# Nanobody variants against 6-carboxy-5,6,7,8-tetrahydropterin synthase

The target was 6-carboxy-5,6,7,8-tetrahydropterin synthase from *Bdellovibrio*, possibly a single domain of it. The site lay along its C-terminal strand and a neighbouring helix. All structures and binding outcomes were computational predictions, and none was measured experimentally.

Target sequence: MIITLKSPFSAAHFYAQPQWDEHKNRETFGRCYTQYGHGHNYMLEAGFHCQNDSWKQQQQHYQSVLNNLTAVLDHEHLNFVIPEFKTNIPTTENICLYFLEKLKSQVKSEEISYLRLYEMDNIWTEIRL

Starting nanobody: DVQLVESGGGLVQPGGSLRLSCAASGRTLSTYAMGWFRQAPGKEREFIGAIEWSGQITYYALSEYGRFTISRDNSKNTLYLQMNSLRPEDTAVYYCAAGSGRLTRLREEADYWGQGTLVTVSS

In silico complex, binder last:
């Protein structure tokens, strides 16, 4: 069976290509290119394959893993605190890929059905395994 | 050198469902993300969402809270848009698009466009 779990967090970011000058960055990213960054209320959602007879313990474990992952980013500026985002743009896709990499280090890939990151309740990226 | 042809548009009643198809042909399709846009009369074109080649990663900017779902079938080189619970405000020309790079790049810039298919939602 598949169980779906959620973990919210709030974080700030900006978009910039480090190889571009300020003019090109500002033309390309507009408001997303600002030294102060932009904030979002994200929701991380994951589906896990669970055994019918142990799903409550598996749910508690998976929820703890998700909450620990989002806590690292909660109330943080993604460009400054996450090494991967010093050189990579923290788009919703790239943040979702970041979470998948960290999730795979703690959970076997075959246990993961999908990972979804909402930047708004109607805007999200999803990765299916 | 990528060609995109949409189909499946037409007249549908409010609350109905419709699946649009986009047949893709050309070289190196595996290097392209594909996605859907729509444009209602007198309105700016809106990005709906995109899917990468493998079908594993999707991005939605206008999913209508899950009413719209994007998928692709690489055995047929076809992109799909499933639209459920259709409303009159969904009336628009729907376009298939392709672009290299990240899914969020397709939102800003597409390399190839189809000709569009008209969806009319009316009783």
């Amino acid at each position: 069976m598949i169980i779906t779990l959620k973990s919210p967090f709030s974080a700030a970011h900006f978009y910039a290509q480090p190889q571009w000058d300020e003019h090109k960055n500002r033309e390309t990213f507009g408001r997303c290119y600002t030294q102060y960054g932009h904030g979002h209320n994200y929701m991380l959602e994951a589906g896990f394959h669970c055994q019918n007879d142990s799903w409550k313990q598996q749910q508690q474990h998976y929820q703890s893993v998700l909450n620990n992952l989002t806590a690292v980013l909660d109330h943080e500026h993604l460009n400054f605190v996450i090494p991967e985002f010093k050189t990579n743009i923290p788009t919703t896709e790239n943040i979702c890929l970041y979470f998948l990499e960290k999730l795979k280090s703690q959970v076997k890939s075959e246990e993961i059905s999908y990972l979804r990151l909402y930047e708004m309740d109607n805007i999200w990226t999803e990765i299916r395994l | 050198d990528v060609q995109l042809v949409e189909s499946g548009g037409g007249l549908v009643q409010p609350g109905g469902s419709l699946r649009l198809s986009c047949a893709a042909s050309g070289r190196t399709l595996s290097t392209y993300a594909m996605g859907w846009f729509r444009q209602a009369p007198g309105k700016e074109r809106e990005f709906i969402g995109a899917i990468e080649w493998s079908g594993q990663i999707t991005y939605y900017a206008l999913s209508e809270y899950g009413r719209f779902t994007i998928s692709r079938d690489n055995s047929k080189n076809t992109l799909y848009l499933q639209m459920n619970s259709l409303r009159p405000e969904d009336t628009a020309v729907y376009y298939c698009a392709a672009g290299s790079g990240r899914l969020t790049r397709l939102r800003e810039e597409a390399d190839y466009w189809g000709q569009g298919t008209l969806v009319t939602v009316s009783s």

Numbering is sequential along each chain, and residues belong to the nanobody unless marked as the target's. Initially, CDR2 and the adjoining framework paired with the target strand through backbone hydrogen bonds from Gln56, Thr58 and Tyr60 to target Arg128, Glu126 and Trp124, respectively. In CDR3, Leu103 rested against target Glu93 on the helix. Each variant was made from the best design so far, and substitutions were carried forward only where stated.

## CDR2 and CDR3 along the strand and helix

The variant with tryptophan in place of Ile57 and phenylalanine in place of Leu103 was predicted to perform far worse than the starting design. Ile57 had nestled against target Leu97 and Ile127, and Leu103 against target Glu93. The larger rings may not have fitted, but the variant could not be placed reliably.

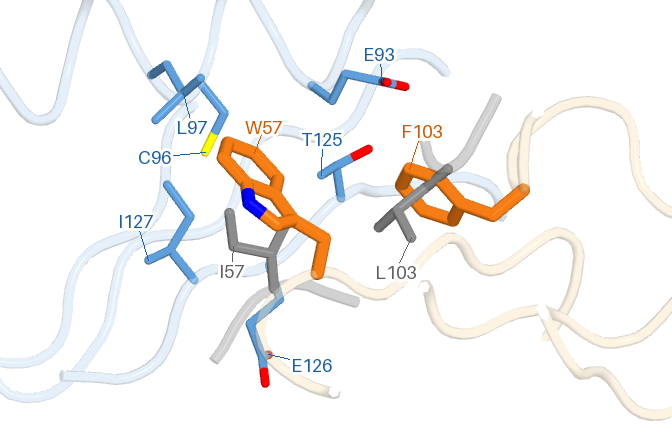
Tryptophan in place of Ile57 and phenylalanine in place of Leu103, with old side chains gray, new ones orange, and target residues including Glu93, Leu97 and Ile127 blue. In every panel, a dashed line is a polar contact in that particular model; some don't hold up in repeat predictions, and the text doesn't count them.

With glycine in place of Gln56 and alanine in place of Thr104, predicted binding was far weaker. Glycine removed the side chain that had hydrogen-bonded to the backbone of target Arg128 and may have loosened the strand, whereas Thr104 had only grazed target Thr91 and Glu93. No dependable pose emerged.

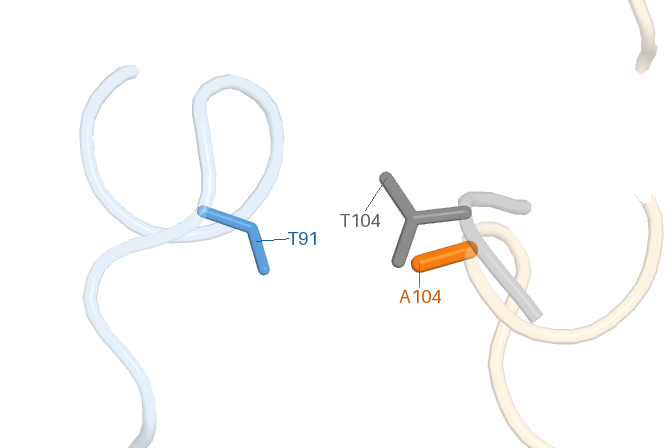
Alanine in place of Thr104 near target Thr91, with the variant laid onto the earlier design's pose.

When tryptophan was introduced in place of Gln56 and methionine in place of Arg102, predicted binding declined. Gln56 had bonded to target Arg128, while Arg102 had brushed target Glu93 and Asn94. The new arrangement was too uncertain to explain the decline.

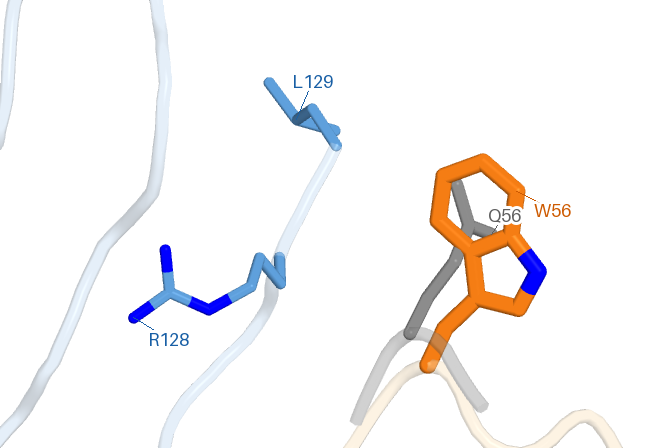
Tryptophan in place of Gln56, beside target Arg128 and Leu129.

The form with serine in place of Ile57 and leucine in place of Arg102 was computed to perform far worse than the starting design. Its pose was unresolved, but small, polar serine would probably cover target Leu97 and Ile127 less well than isoleucine had.

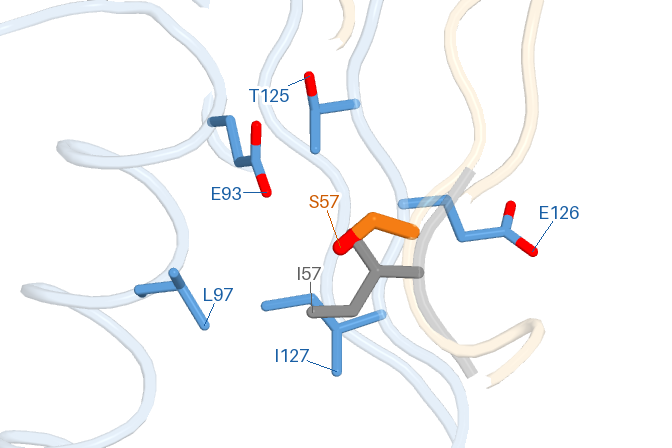
Serine in place of Ile57, near target Leu97 and Ile127.

With arginine in place of Glu109, predicted binding was about the same. Neither side chain touched the target consistently, which may explain why reversing the charge mattered so little.

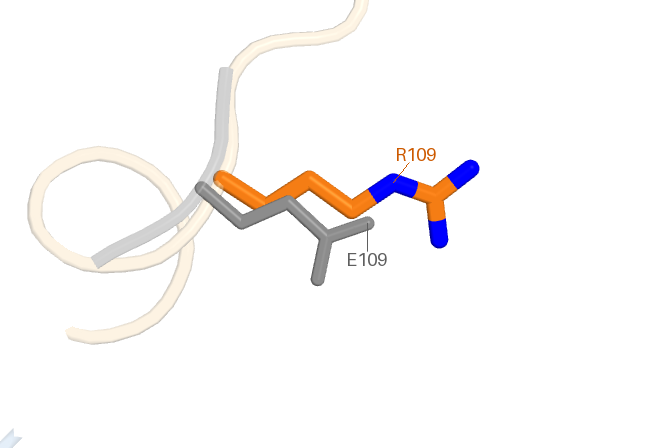
Arginine in place of Glu109, with the old binder laid onto the new pose and no target residue close enough to draw.

When glycine was introduced in place of Gln56 and histidine in place of Arg102, modelled binding fell steeply. No reliable pose was obtained. Losing the glutamine's bond to target Arg128 was again a plausible cause, although histidine could have contributed.

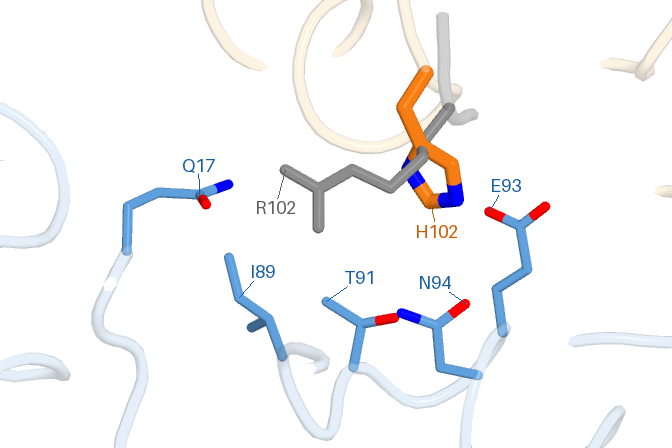
Histidine in place of Arg102 near target Glu93 and Asn94, with the variant laid onto the earlier design's pose.

## CDR3 around target Glu93

The variant with leucine in place of Arg102 alone was predicted to outperform the starting design, and became the best design so far. Leucine packed against target Glu93, which arginine had scarcely reached, suggesting that a compact nonpolar group fitted better than a flexible opposite charge. Hydrogen bonds appeared from the Thr104 backbone to target Glu93 and from Tyr59 to target Glu119. Tyr59 also met target Trp124, while Ser63 lost its bond to target Asn122. This result implicated Ser57 in the earlier loss by the serine and leucine pair.

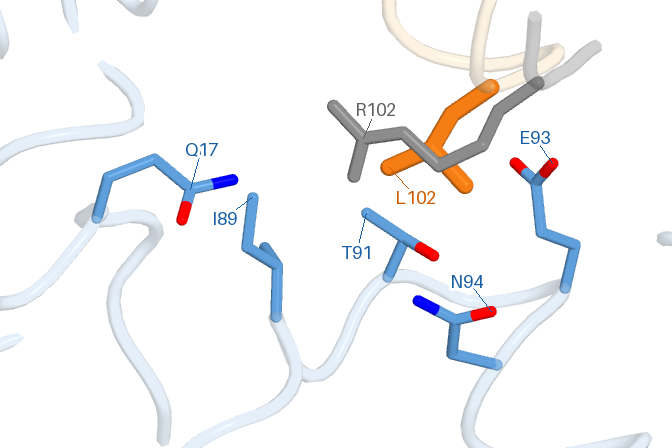
Leucine in place of Arg102, near target Ile89, Glu93 and Asn94.

With phenylalanine in place of Leu102 and asparagine in place of Thr104, predicted binding was weaker than for the best design so far. Phe102 only skimmed target Ile89 and Glu93, and Asn104 lacked threonine's packing against target Thr91 and backbone bond to target Glu93. The larger side chains may have unseated the loop. The Gln56 side chain also lost its bond to target Arg128.

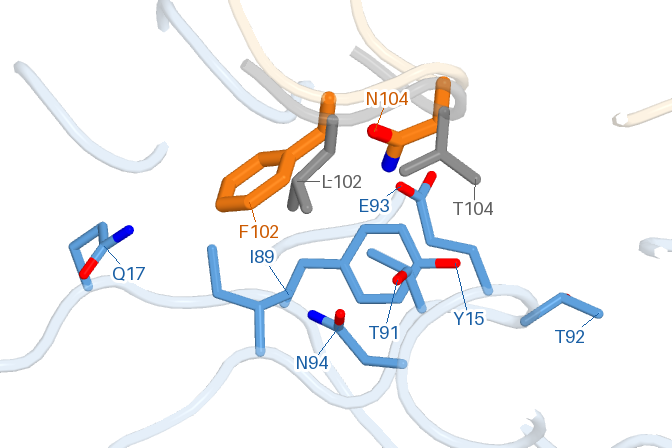
Phenylalanine in place of Leu102 and asparagine in place of Thr104, near target Ile89, Thr91 and Glu93.

When lysine was introduced in place of Thr104, predicted binding declined. Lysine hydrogen-bonded to target Tyr15 but gave up the contacts with target Thr91 and Glu93. Thr58 and Tyr59 also lost bonds to target Thr125 and Glu119, suggesting that the long side chain shifted the wider interface.

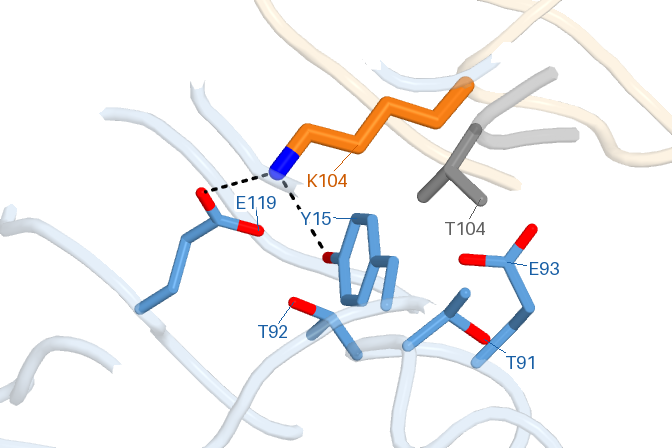
Lysine in place of Thr104, near target Tyr15, Thr91 and Glu93.

## Further along CDR3, and the middle of the paired strand

The form with serine in place of Arg105 and arginine in place of Glu109 was predicted to perform better, and both substitutions were kept. Arg109 now lay against target Glu27, an acidic neighbour likely to suit arginine more than glutamate. Ser105, like Arg105, made only glancing contact, while Glu108 gained packing against target Phe29 and Tyr59 against target Glu119. Arg109 had earlier been neutral, so Ser105 or the presence of Leu102 may have let the loop settle closer.

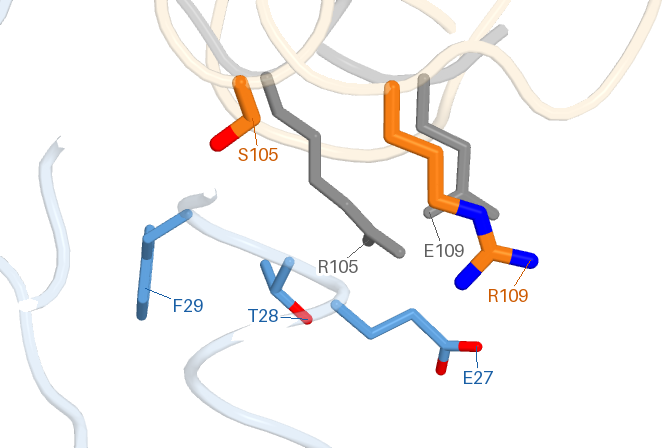
Serine in place of Arg105 and arginine in place of Glu109, beside target Glu27, Thr28 and Phe29.

With lysine in place of Tyr59 and arginine in place of Ser105, computed binding was far weaker. Lys59 formed a salt bridge with target Glu119 but lost the ring's packing across target Ile123, Trp124 and Thr125. Arg105 leaned on target Thr28, while Gln56, Thr58 and Leu103 lost contacts. A charge pair apparently could not replace the aromatic surface, though Arg105 may have shared responsibility.

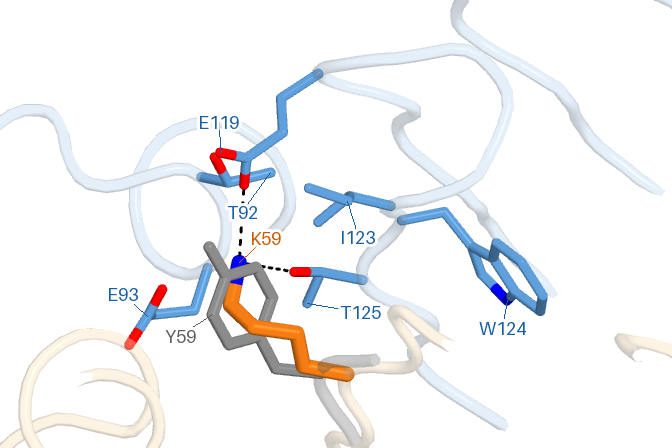
Lysine in place of Tyr59, near target Glu119, Ile123, Trp124 and Thr125.

When leucine was introduced in place of Thr58 and serine in place of Thr104, predicted binding declined. Leu58 retained the backbone bonds and added packing against target Arg128. Ser104 gained a hydrogen bond to target Glu93 but no longer packed against target Thr91. Threonine's branching may have mattered at either position, favoring strand geometry at 58 or supplying a methyl contact at 104.

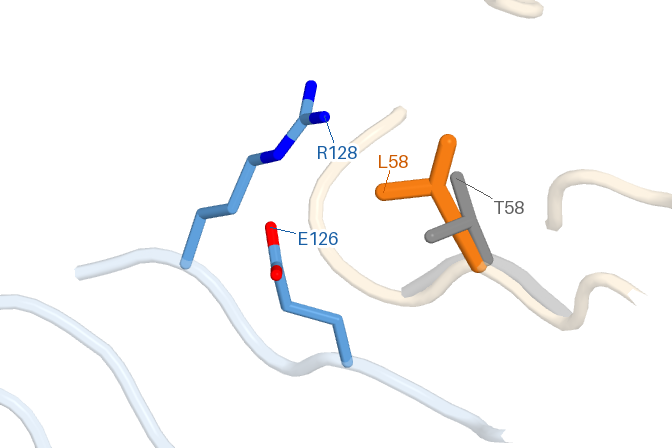
Leucine in place of Thr58, beside target Glu126 and Arg128.

The variant with tyrosine in place of Glu108 and histidine in place of Arg109 was predicted to outperform the best design so far, and was carried forward. Glu108 had rested on target Phe29 alone, whereas Tyr108 spread across target Thr28, Phe29 and Cys32. His109 met target Thr28 instead of Glu27, and Thr104 gained packing against target Tyr15 and a side-chain bond to target Glu93. An aromatic ring plausibly suited this partly nonpolar patch, but neither substitution was tested alone.

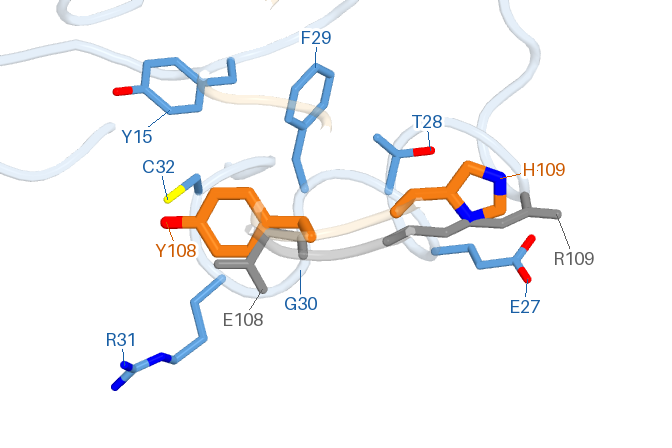
Tyrosine in place of Glu108 and histidine in place of Arg109, near target Glu27, Thr28, Phe29 and Cys32.

## Contact positions in both loops

With glycine in place of Gln56 and alanine in place of Thr104, predicted binding was far weaker than for the best design so far. Gly56 lost the hydrogen bonding to target Arg128, including the backbone pairing, consistent with a frayed strand end. Ala104 still touched target Thr91 and kept its backbone bond, but lost the contact with target Tyr15 and the hydroxyl bond to target Glu93.

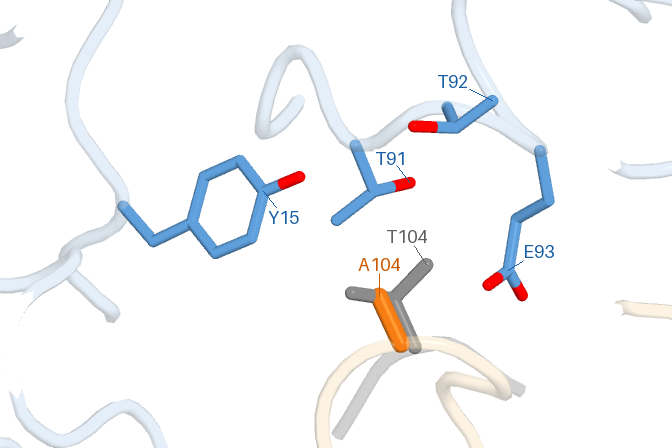
Alanine in place of Thr104, near target Tyr15, Thr91 and Glu93.

When tyrosine was introduced in place of Thr58 and threonine in place of Tyr108, modelled binding declined. Tyr58 preserved the strand pairing and added packing and a hydrogen bond with target Arg128. Thr108 bonded to the backbone of target Thr28 but gave up the ring's broad packing, a loss that may have outweighed those gains.

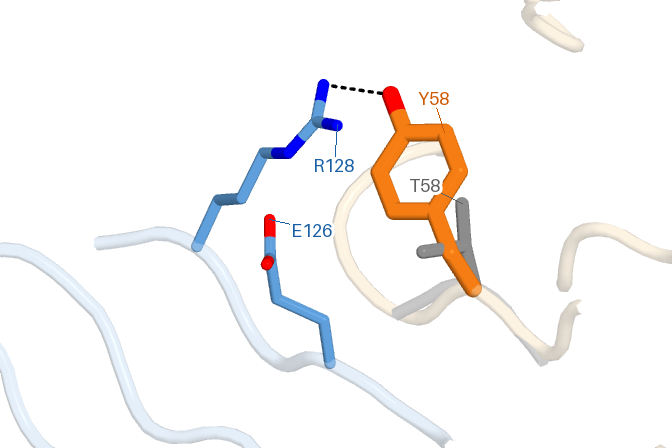
Tyrosine in place of Thr58, beside target Glu126 and Arg128.

The form with glutamine in place of Leu102 and arginine in place of Ser105 was predicted to perform worse. By this stage Leu102 rested against target Ile89, and Ser105 against target Phe29. Gln102 instead met target Glu93 and hydrogen-bonded to target Asn94, while Arg105 merely brushed target Trp20. The new polar contacts seemingly did not repay the lost packing.

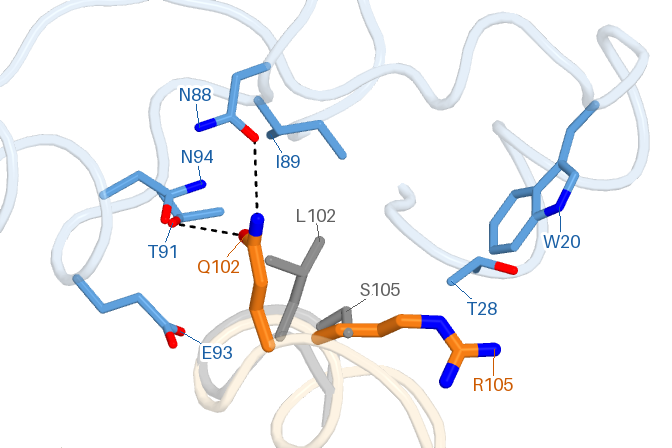
Glutamine in place of Leu102 and arginine in place of Ser105, near target Trp20, Ile89, Glu93 and Asn94.

With tyrosine in place of Gln56 and leucine in place of Ile57, predicted binding was weaker. Tyr56 kept the backbone pairing with target Arg128 but lacked glutamine's side-chain bond. Leu57 still met target Ile127 but exchanged nonpolar target Leu97 for charged target Glu93. Either change could have accounted for the decline.

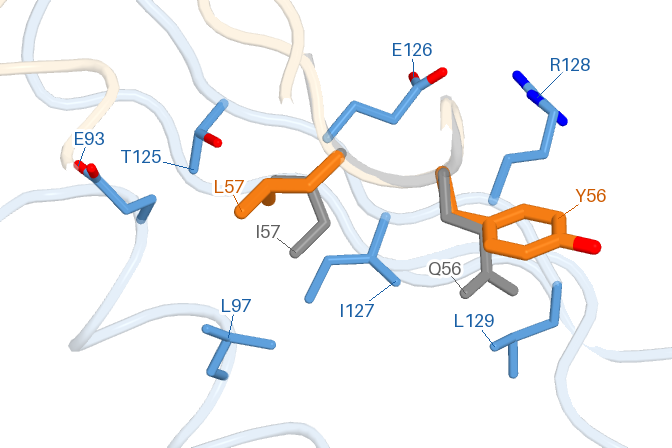
Tyrosine in place of Gln56 and leucine in place of Ile57, near target Glu93, Leu97, Ile127 and Arg128.

## The interface as a whole

The best design overall differed from the start by Leu102, Ser105, Tyr108 and His109. It was predicted to bind far better than the starting nanobody, with moderate confidence in the modelled interface.

Final sequence: DVQLVESGGGLVQPGGSLRLSCAASGRTLSTYAMGWFRQAPGKEREFIGAIEWSGQITYYALSEYGRFTISRDNSKNTLYLQMNSLRPEDTAVYYCAAGSGLLTSLRYHADYWGQGTLVTVSS

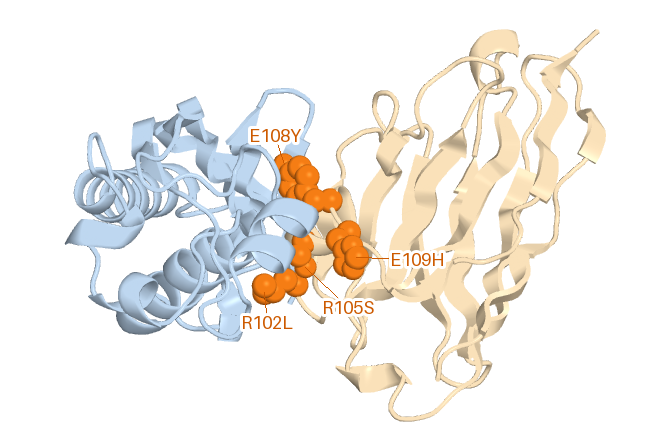
The whole final complex, with the target pale blue, the nanobody pale orange, and side chains that differ from the start as orange spheres.

The predictions favored a binder that paired its backbone with the target's C-terminal strand through positions 56, 58 and 60. The preferred side chains there were a hydrogen-bonding glutamine at 56, a branched nonpolar isoleucine at 57 against target Leu97 and Ile127, and threonine at 58. Tyrosine at 59 combined packing on the strand with a bond to target Glu119, which also formed a salt bridge with the unvaried Arg107.

In CDR3, they favored leucines at 102 and 103 near target Ile89 and Glu93, and threonine at 104 for both close packing and hydrogen bonding. A small residue at 105 and an aromatic at 108, accompanied by His109, appeared to suit target Thr28 and Phe29. Most of these preferences were inferred from paired substitutions.

The predictions argued against replacing Gln56, especially with glycine, reshaping Ile57, removing the rings at 59 or 108, or lengthening the side chain at 104. Variants that gained a hydrogen bond or salt bridge while surrendering close packing repeatedly fared worse.